# An antibody Fv against a bacterial cupin domain

Our target is a bacterial cupin type-2 domain-containing protein: MPNILRATDRPTDAPRTIKFEGGHYGADVSFFAVVSDPGKRVGLHVHPYTEIWMVQEGMVRFRAGEEIVEAEPGDIMIVEPETAHGFENIGDGVLKMMCIHDAPGITQTFLDPDDA

We start from this antibody Fv: VH: EVQLQESGPSLVKPSQTLSLTCSVTGDSISVNAVSWIRKFPGNKLEYMGYILYDGNTYYHPSLKSRISITRDTSKNQYYLQLNSVTTEDTATYYCASNAYAVWGAGTTVTVSS VL: DIVLTQSPATLSVTPGDSVSLSCRASQSVNFALHWYQQKSHESPRLLIKYAKTLLSGIPSRFSGSGSGTDFTLSINSVETEDFGMYFCQQLDQLPYTFGGGTKLEIK

Predicted complex (target, then binder):
């Protein structure tokens, strides 16, 4: 019997961004399924594992190390461990993107603790 | 492969500044951060801070007033400076990289008159 | 700061025994818990990352389990090269912290 997390079982006041930590289900990966409004941003942070980003809808400005990259649906970004990174929704509509963390749980260390 | 090696003085007098170097050899392009960790007599480990390749740093709050971590990317070297040392700073100092998969051999520093 | 409490402080065993080492966090660190081995006169060696993921080159007799506040490092059939110190480290919140260690020694 598969373990199924039904969308309809989530509280109506749950955040739109889904946080999934695979270690609770015997998986070695975790993810955020991001939903972000225009102009919203996530400040620079690090983690000691690889993160993979895939833009599904909208347009994002992504920072990684000293690189600034704009990405659109279908683009995949790979962030090496211990690289400072963050993003901003630069489109006119909602940004939807998968952020896959190569770890059974999500750890984010923000460079500015006020951004946490 | 990446290799790390600490170097610096083994003896420092109280109130002086401790200066250590972490030299990176091998596949240095894979190093996105260097952390400094020290091990006190009695096997207590303390995380001191880090520097990311882009220059951003973190310092342990108890050390923030007297610690500095810097780097020279052209030399593949990372530096620890600890000001106003006391005998309580006597420890073995390590640098680590690659999400703690790579450690230097360590350098023992004694703070004594 | 998050305090990590390792127990027992010393574990005396005969080669071939199976053992478990405990690390307990003062608050949840999720899965952000690493295990290290440190032998005399050596630097720490990362064995297990993120509670359960074995590093390449580490023998399969080592395994990790747990999440949140309670973590276990298990060694199935201890070998003579396994004696030494074992430390846990949390990486969930700065400052990152280490446990006080467990000494694994020959009986």
């Amino acid at each position: 019997m598969p373990n199924i997390l039904r969308a309809t079982d989530r509280p109506t006041d749950a955040p739109r961004t889904i946080k999934f930590e695979g270690g609770h289900y015997g998986a070695d990966v975790s993810f955020f399924a991001v939903v972000s409004d225009p102009g919203k941003r996530v400040g620079l942070h690090v983690h000691p594992y690889t993160e993979i980003w895939m833009v599904q809808e909208g347009m994002v400005r992504f920072r990684a190390g000293e690189e600034i990259v704009e990405a659109e649906p279908g683009d995949i970004m790979i962030v090496e461990p211990e690289t400072a990174h963050g993003f901003e929704n630069i489109g006119d509509g909602v940004l939807k993107m998968m952020c896959i963390h190569d770890a059974p749980g999500i750890t984010q260390t923000f460079l500015d603790p006020d951004d946490a | 492969e990446v290799q790390l090696q600490e170097s610096g003085p083994s003896l420092v007098k109280p109130s002086q500044t401790l200066s250590l170097t972490c030299s990176v050899t091998g596949d240095s392009i894979s190093v996105n951060a260097v952390s400094w960790i020290r091990k006190f007599p009695g096997n207590k480990l303390e995380y001191m801070g880090y520097i990311l390749y882009d220059g951003n740093t973190y310092y342990h709050p108890s050390l923030k007033s007297r610690i500095s971590i810097t780097r020279d990317t052209s030399k593949n070297q990372y530096y620890l400076q600890l000001n106003s040392v006391t005998t309580e700073d006597t420890a073995t100092y390590y640098c680590a990289s690659n999400a703690y998969a790579v450690w230097g051999a360590g350098t023992t520093v004694t703070v004594s008159s | 700061d998050i305090v990590l409490t390792q127990s027992p402080a010393t574990l005396s065993v005969t080669p071939g025994d199976s053992v478990s080492l405990s690390c307990r966090a003062s608050q949840s660190v999720n899965f952000a818990l690493h295990w290290y081995q440190q032998k005399s006169h050596e630097s720490p060696r990362l064995l297990i990352k993120y509670a359960k993921t074995l590093l390449s080159g580490i023998p399969s007799r080592f395994s990790g389990s747990g999440s949140g506040t309670d973590f276990t490092l298990s060694i199935n059939s201890v070998e003579t090269e396994d004696f030494g110190m074992y430390f846990c480290q949390q990486l969930d919140q700065l400052p990152y912290t280490f446990g006080g260690g467990t000494k694994l020694e020959i009986k």

The site is mostly loops. The heavy chain meets a polar stretch from target E80 to E82 and a hydrophobic patch at V46 and L111. The light chain covers target G23, P48 and P104 and reaches out to D28 and T109.

Binder residues are always marked heavy or light, and unmarked ones belong to the target. Numbering runs sequentially along each chain. All the structures and outcomes we discuss are computed, not measured.

## The heavy loops and the light-chain edge

Step one is heavy Y50->H/heavy L52->Q, and it is predicted to be strongly deleterious. Heavy L52 rests against target V46 and L111, which heavy Y50 only grazes. The variant cannot be placed reliably on the target, perhaps because these polar replacements suit a hydrophobic patch poorly.

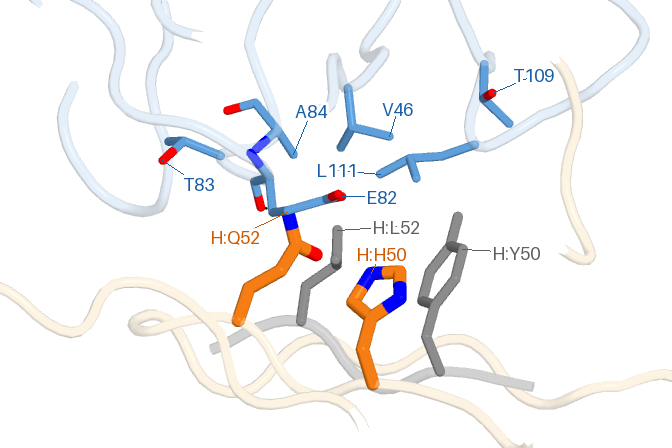
Heavy Y50->H/heavy L52->Q near target V46, E82 and L111, with old side chains in gray, new ones in orange and target residues in blue. These views use one predicted model apiece and draw its polar contacts as dashes; a bond that most other predictions lack is treated as absent in the text.

Back at the starting design, step two, heavy N32->I/light L91->V, is far less likely to bind, by the model. Heavy N32 hydrogen-bonds to target E80 and the backbone of P81, which an isoleucine side chain cannot do. Light L91 hardly reaches T107, so we might suspect the heavy mutation, but there is no dependable structure to check.

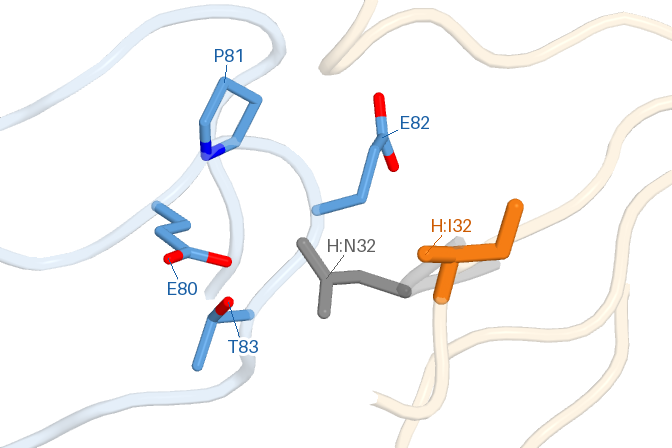
Heavy N32->I beside target E80, P81, E82 and T83.

In step three, heavy L52->F/light F31->T is predicted to be highly deleterious. Light F31 spreads its ring over target G23, H24, P104 and G105. Threonine would cover less, and phenylalanine at heavy 52 might crowd V46 and L111, though the binding arrangement is too uncertain to tell.

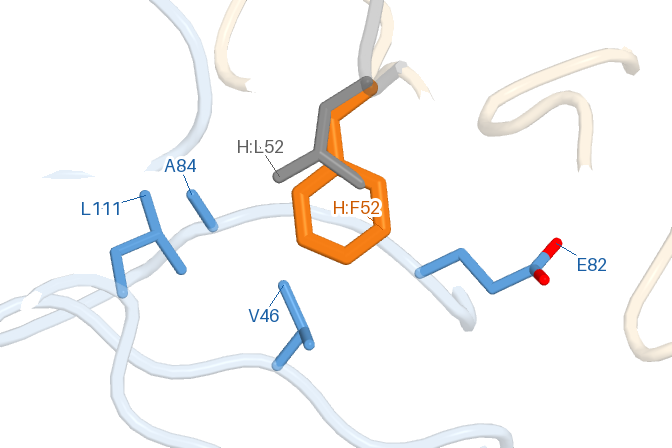
Heavy L52->F, laid onto the earlier design's pose, near target V46 and L111.

Step four, light N30->Y/light F31->P, makes binding much less likely, by the model. It removes both the amide that hydrogen-bonds to target E21 and that same ring, and no convincing complex emerges. Proline may also reshape the loop.

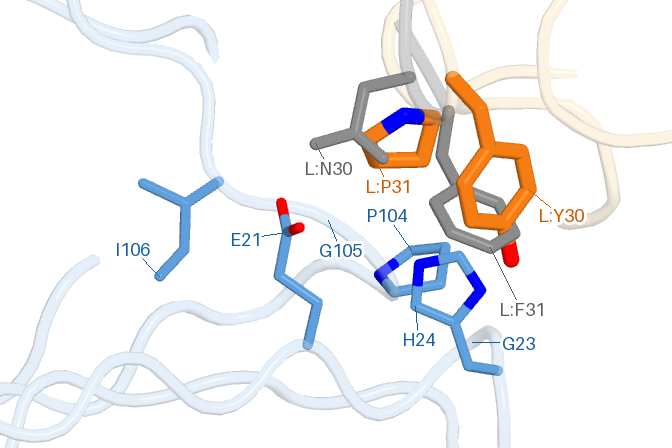
Light N30->Y/light F31->P, laid onto the earlier design's pose, near target E21, G23, H24 and P104.

Step five brings heavy A33->M/heavy D54->E, which is predicted to be beneficial. Methionine lies against target E82 as alanine did, and heavy 54 stays at the fringe, near E66 and A84. Meanwhile heavy N32 gains a hydrogen bond to T83, so the pair may help that loop settle. We carry both mutations forward in the best design so far.

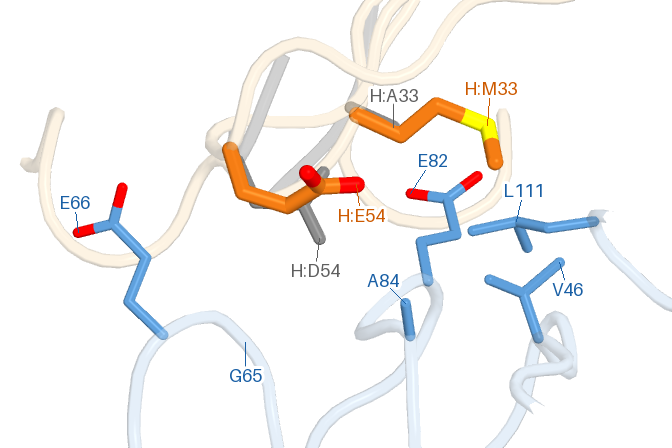
Heavy A33->M/heavy D54->E among target E66, E82, A84 and L111.

From there, step six tries heavy M33->T/heavy Y50->L, with a strongly deleterious predicted effect. Heavy M33 had leaned on target E82, while heavy Y50 merely brushed T109. The variant has no trustworthy placement, and those modest contacts do not explain so large a drop.

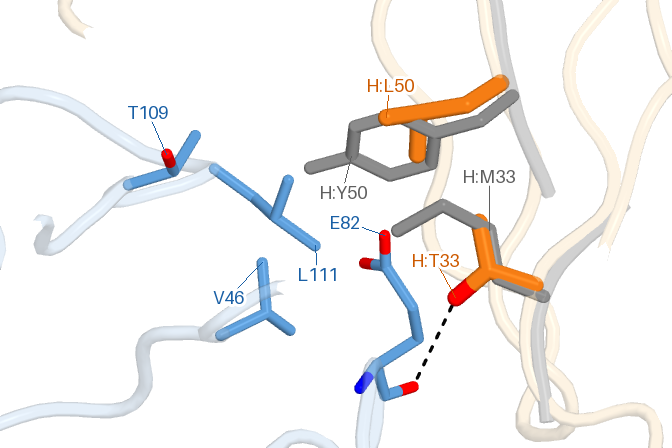
Heavy M33->T/heavy Y50->L near target V46, E82, T109 and L111.

## Around target E82 and P104

Step seven, heavy N32->Y/light N30->Q, is much less likely to bind than the best design so far, by the model. Heavy N32 now links target E80, P81 and T83, and light N30 bonds to E21. A bulky ring and a longer amide may both disturb that geometry, but we have no reliable view of their contacts.

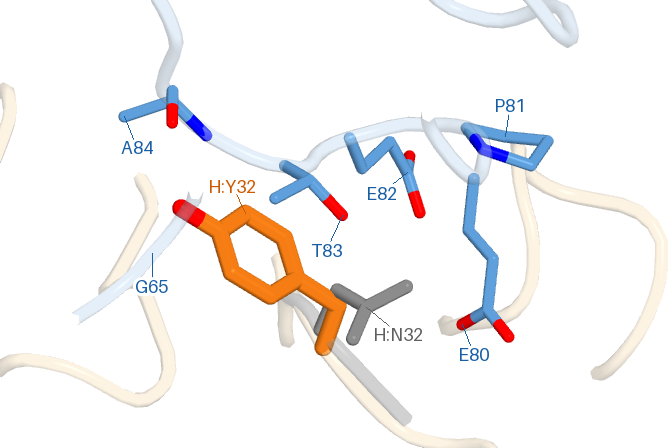
Heavy N32->Y, laid onto the earlier design's pose, beside target E80 through A84.

For step eight, heavy N32->G/light K52->Y, the prediction is deleterious. Glycine gives up the asparagine's hydrogen bonds and scarcely meets target E82. Light Y52 keeps the lysine's contact with P104 and its bond to the A27 backbone, but loses the salt bridge to D28. Either loss could matter.

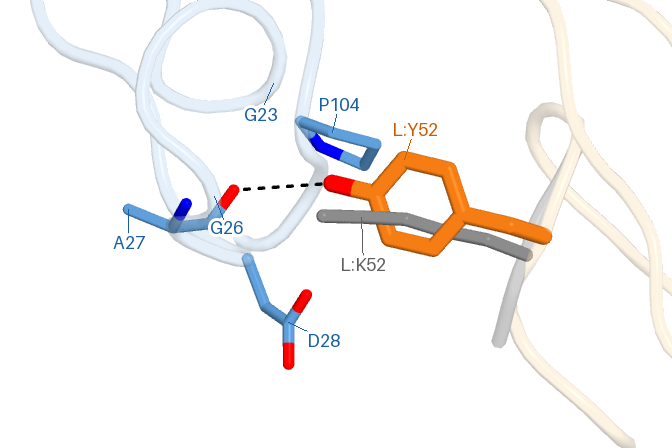
Light K52->Y near target A27, D28 and P104.

With heavy L52->I/light F31->V, step nine is far less likely to bind, by the model. The original residues cover target V46 and L111 and the surface around G23 and P104, while the variant finds no clear fit. Both replacements are hydrophobic, so shape or size probably matters at one position at least.

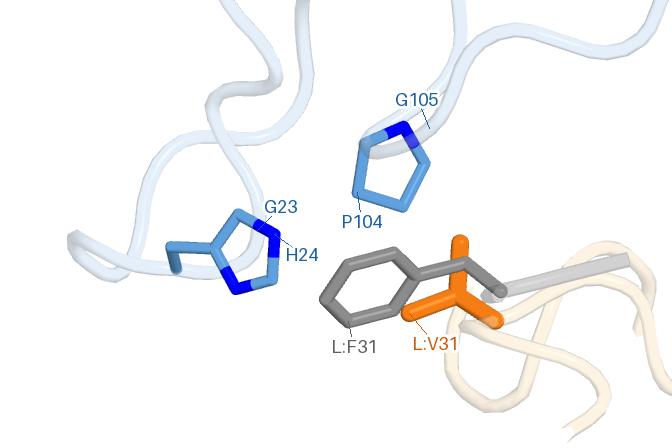
Light F31->V facing target G23, H24, P104 and G105.

Step ten, heavy N98->V/light L91->Y, is predicted to be about neutral. Where leucine only skimmed target T107, light Y91 sits against P48 and hydrogen-bonds to E82. But heavy 98 loses its backbone bond to E82, heavy A99 trades P48 for P81 and E82, and light K52 lets go of A27. Gains and losses seem to cancel, and we keep neither mutation.

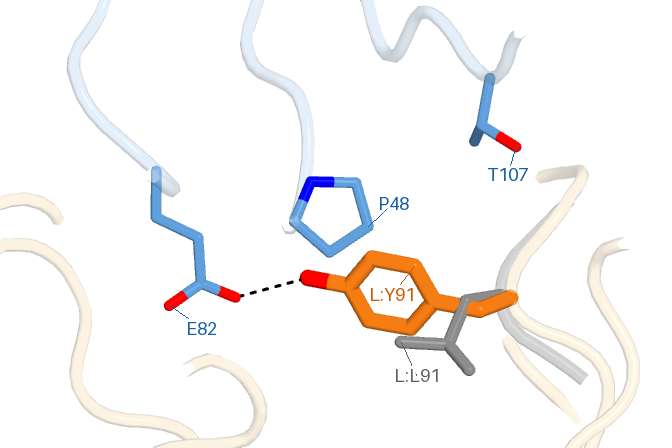
Light L91->Y among target P48, E82 and T107.

In step eleven, light F31->L/light L94->I makes binding less likely, by the model. Light L31 still reaches target G23 and G105 but no longer H24 or P104. Light 94 loosens its contact with T109, and light K52 loses A27 and P104. The smaller side chain at light 31 may support this whole edge less well.

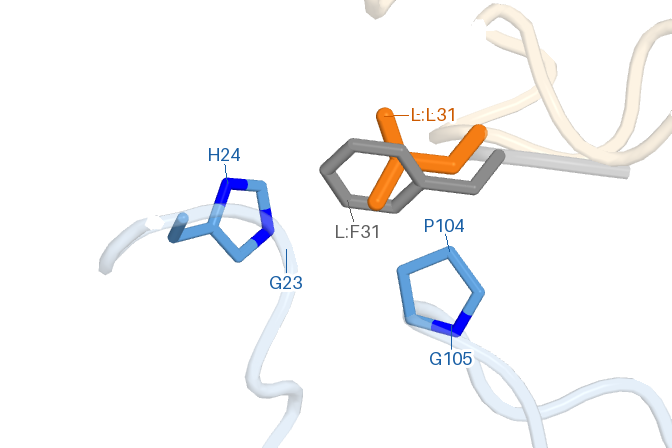
Light F31->L facing target G23, H24, P104 and G105.

Step twelve pairs heavy N32->F/heavy Y100->H and is predicted to be severely deleterious. Phenylalanine cannot reproduce the asparagine's side-chain hydrogen bonds, whereas heavy Y100 had only a glancing contact with target E82. That points toward heavy 32, tentatively, since the complex cannot be modelled with confidence.

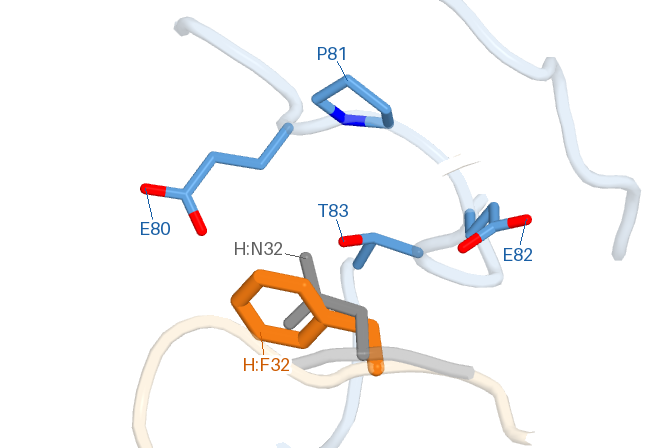
Heavy N32->F beside target E80, P81, E82 and T83.

Heavy N32->Y/light L91->S, step thirteen, is also far less likely to bind, by the model. Light L91 is marginal at target T107, so the asparagine's bonds to E80, P81 and T83 again look like the main loss. As in step seven, a design with tyrosine at heavy 32 gives no dependable structure.

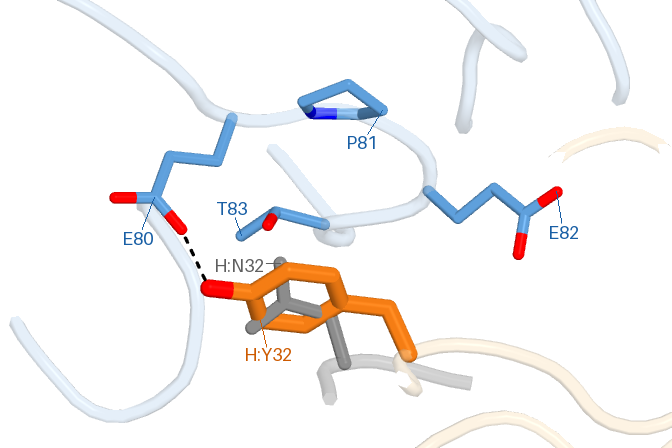
Heavy N32->Y beside target E80, P81, E82 and T83.

## The light loops along target D28, T107 and T109

Step fourteen is heavy S28->V/light K52->W, and the predicted effect is beneficial. Heavy 28 makes no steady target contact before or after. Tryptophan gives up the salt bridge and the A27 backbone bond, yet it hydrogen-bonds to D28, stays on P104 and extends over G23. Its broad ring and NH donor plausibly suit this spot, though the step does not isolate it. Both mutations join the best design so far.

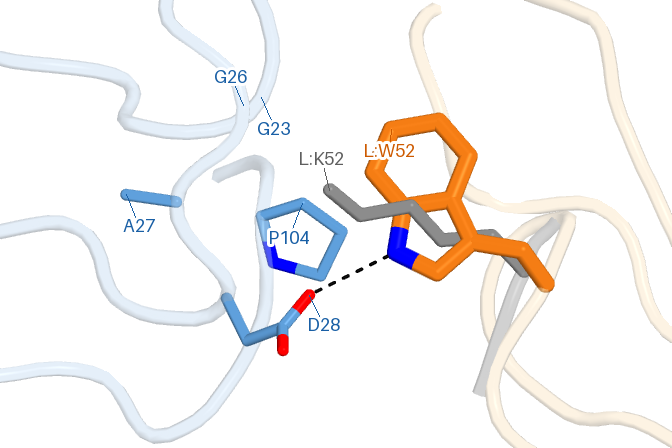
Light K52->W near target G23, A27, D28 and P104.

Building on that, step fifteen, light D92->E/light L94->I, is more likely to bind, by the model. Light E92 remains peripheral, brushing target I106 as well as T107. Light I94 keeps the contact with T109, and light L91 now settles against P48. We saw the same isoleucine in step eleven with the opposite outcome, so its partners probably matter. We carry both mutations forward.

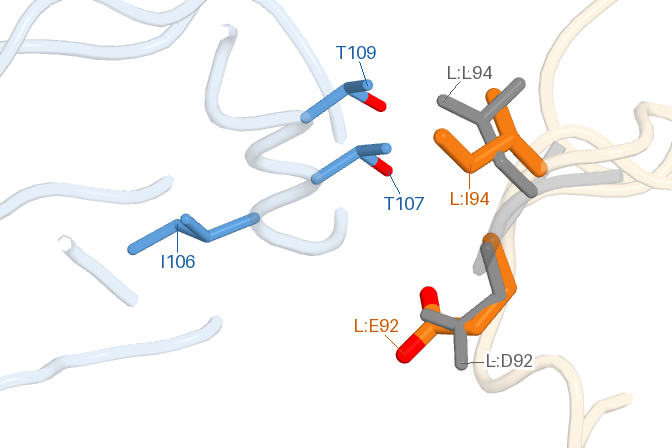
Light D92->E/light L94->I along target I106, T107 and T109.

Step sixteen, heavy Y50->Q/light Y50->F, is predicted to be strongly deleterious. Light F50 keeps the ring contacts with target P48, Y49, A103 and P104, but lacks the hydrogen bond that tyrosine by now makes to T107. Heavy 50 shifts from grazing T109 to grazing E82, heavy Y58 comes against T109, and heavy A99 leaves P48. The missing hydroxyl, the heavy-chain rearrangement or both could be responsible, and we keep neither mutation.

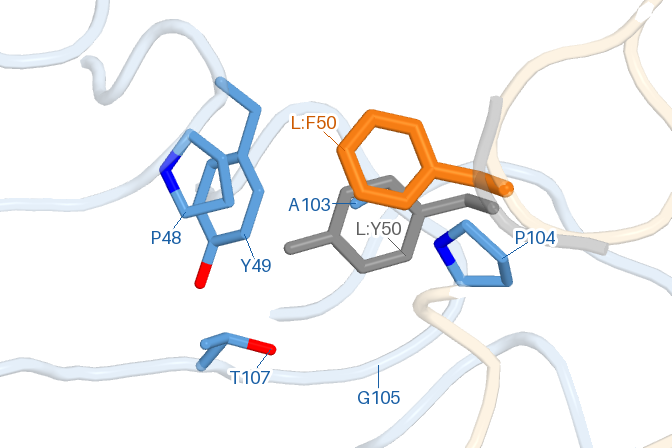
Light Y50->F among target P48, Y49, P104 and T107.

## The whole interface

The best design overall comes from step fifteen: VH: EVQLQESGPSLVKPSQTLSLTCSVTGDVISVNMVSWIRKFPGNKLEYMGYILYEGNTYYHPSLKSRISITRDTSKNQYYLQLNSVTTEDTATYYCASNAYAVWGAGTTVTVSS VL: DIVLTQSPATLSVTPGDSVSLSCRASQSVNFALHWYQQKSHESPRLLIKYAWTLLSGIPSRFSGSGSGTDFTLSINSVETEDFGMYFCQQLEQIPYTFGGGTKLEIK

It carries heavy S28->V/heavy A33->M/heavy D54->E and light K52->W/light D92->E/light L94->I. By the model, it is far more likely to bind than the starting design, and its interface is predicted with confidence.

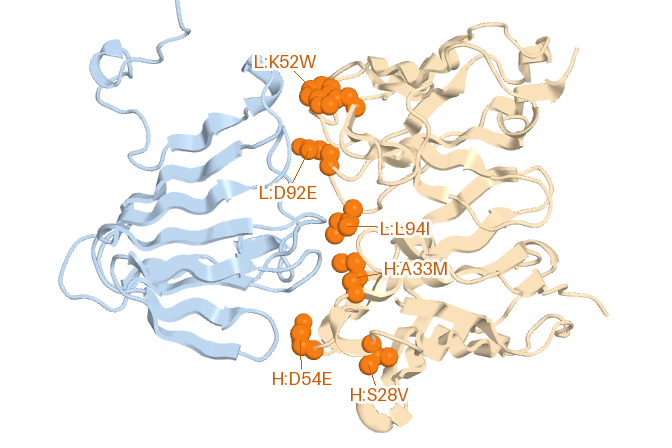
The final complex, with the target in pale blue, the binder in pale orange and side chains that differ from the start as orange spheres.

So what does this target want? Every step changed two residues, so our reading of single positions is an inference. On the heavy chain, the predictions favor a compact amide at heavy 32, bonding to target E80, P81 and T83, and leucine at heavy 52 against V46 and L111. Target E82 is held by heavy M33 and the backbones of heavy N98 and heavy A99.

On the light chain, they favor aromatic rings around target P104: phenylalanine at light 31, tyrosine at light 50 with its bond to T107, and tryptophan at light 52 with its bond to D28. Light N30 supplies an amide for E21, light L91 a hydrophobic contact for P48, and light I94 and light Y96 meet T109.

The predictions disfavor designs that put bulky residues or glycine at heavy 32, remove the ring at light 31, or replace heavy L52 or light N30. They also favor keeping heavy Y50, although it hardly touches the target. The favored designs leave these positions intact and vary the residues around them.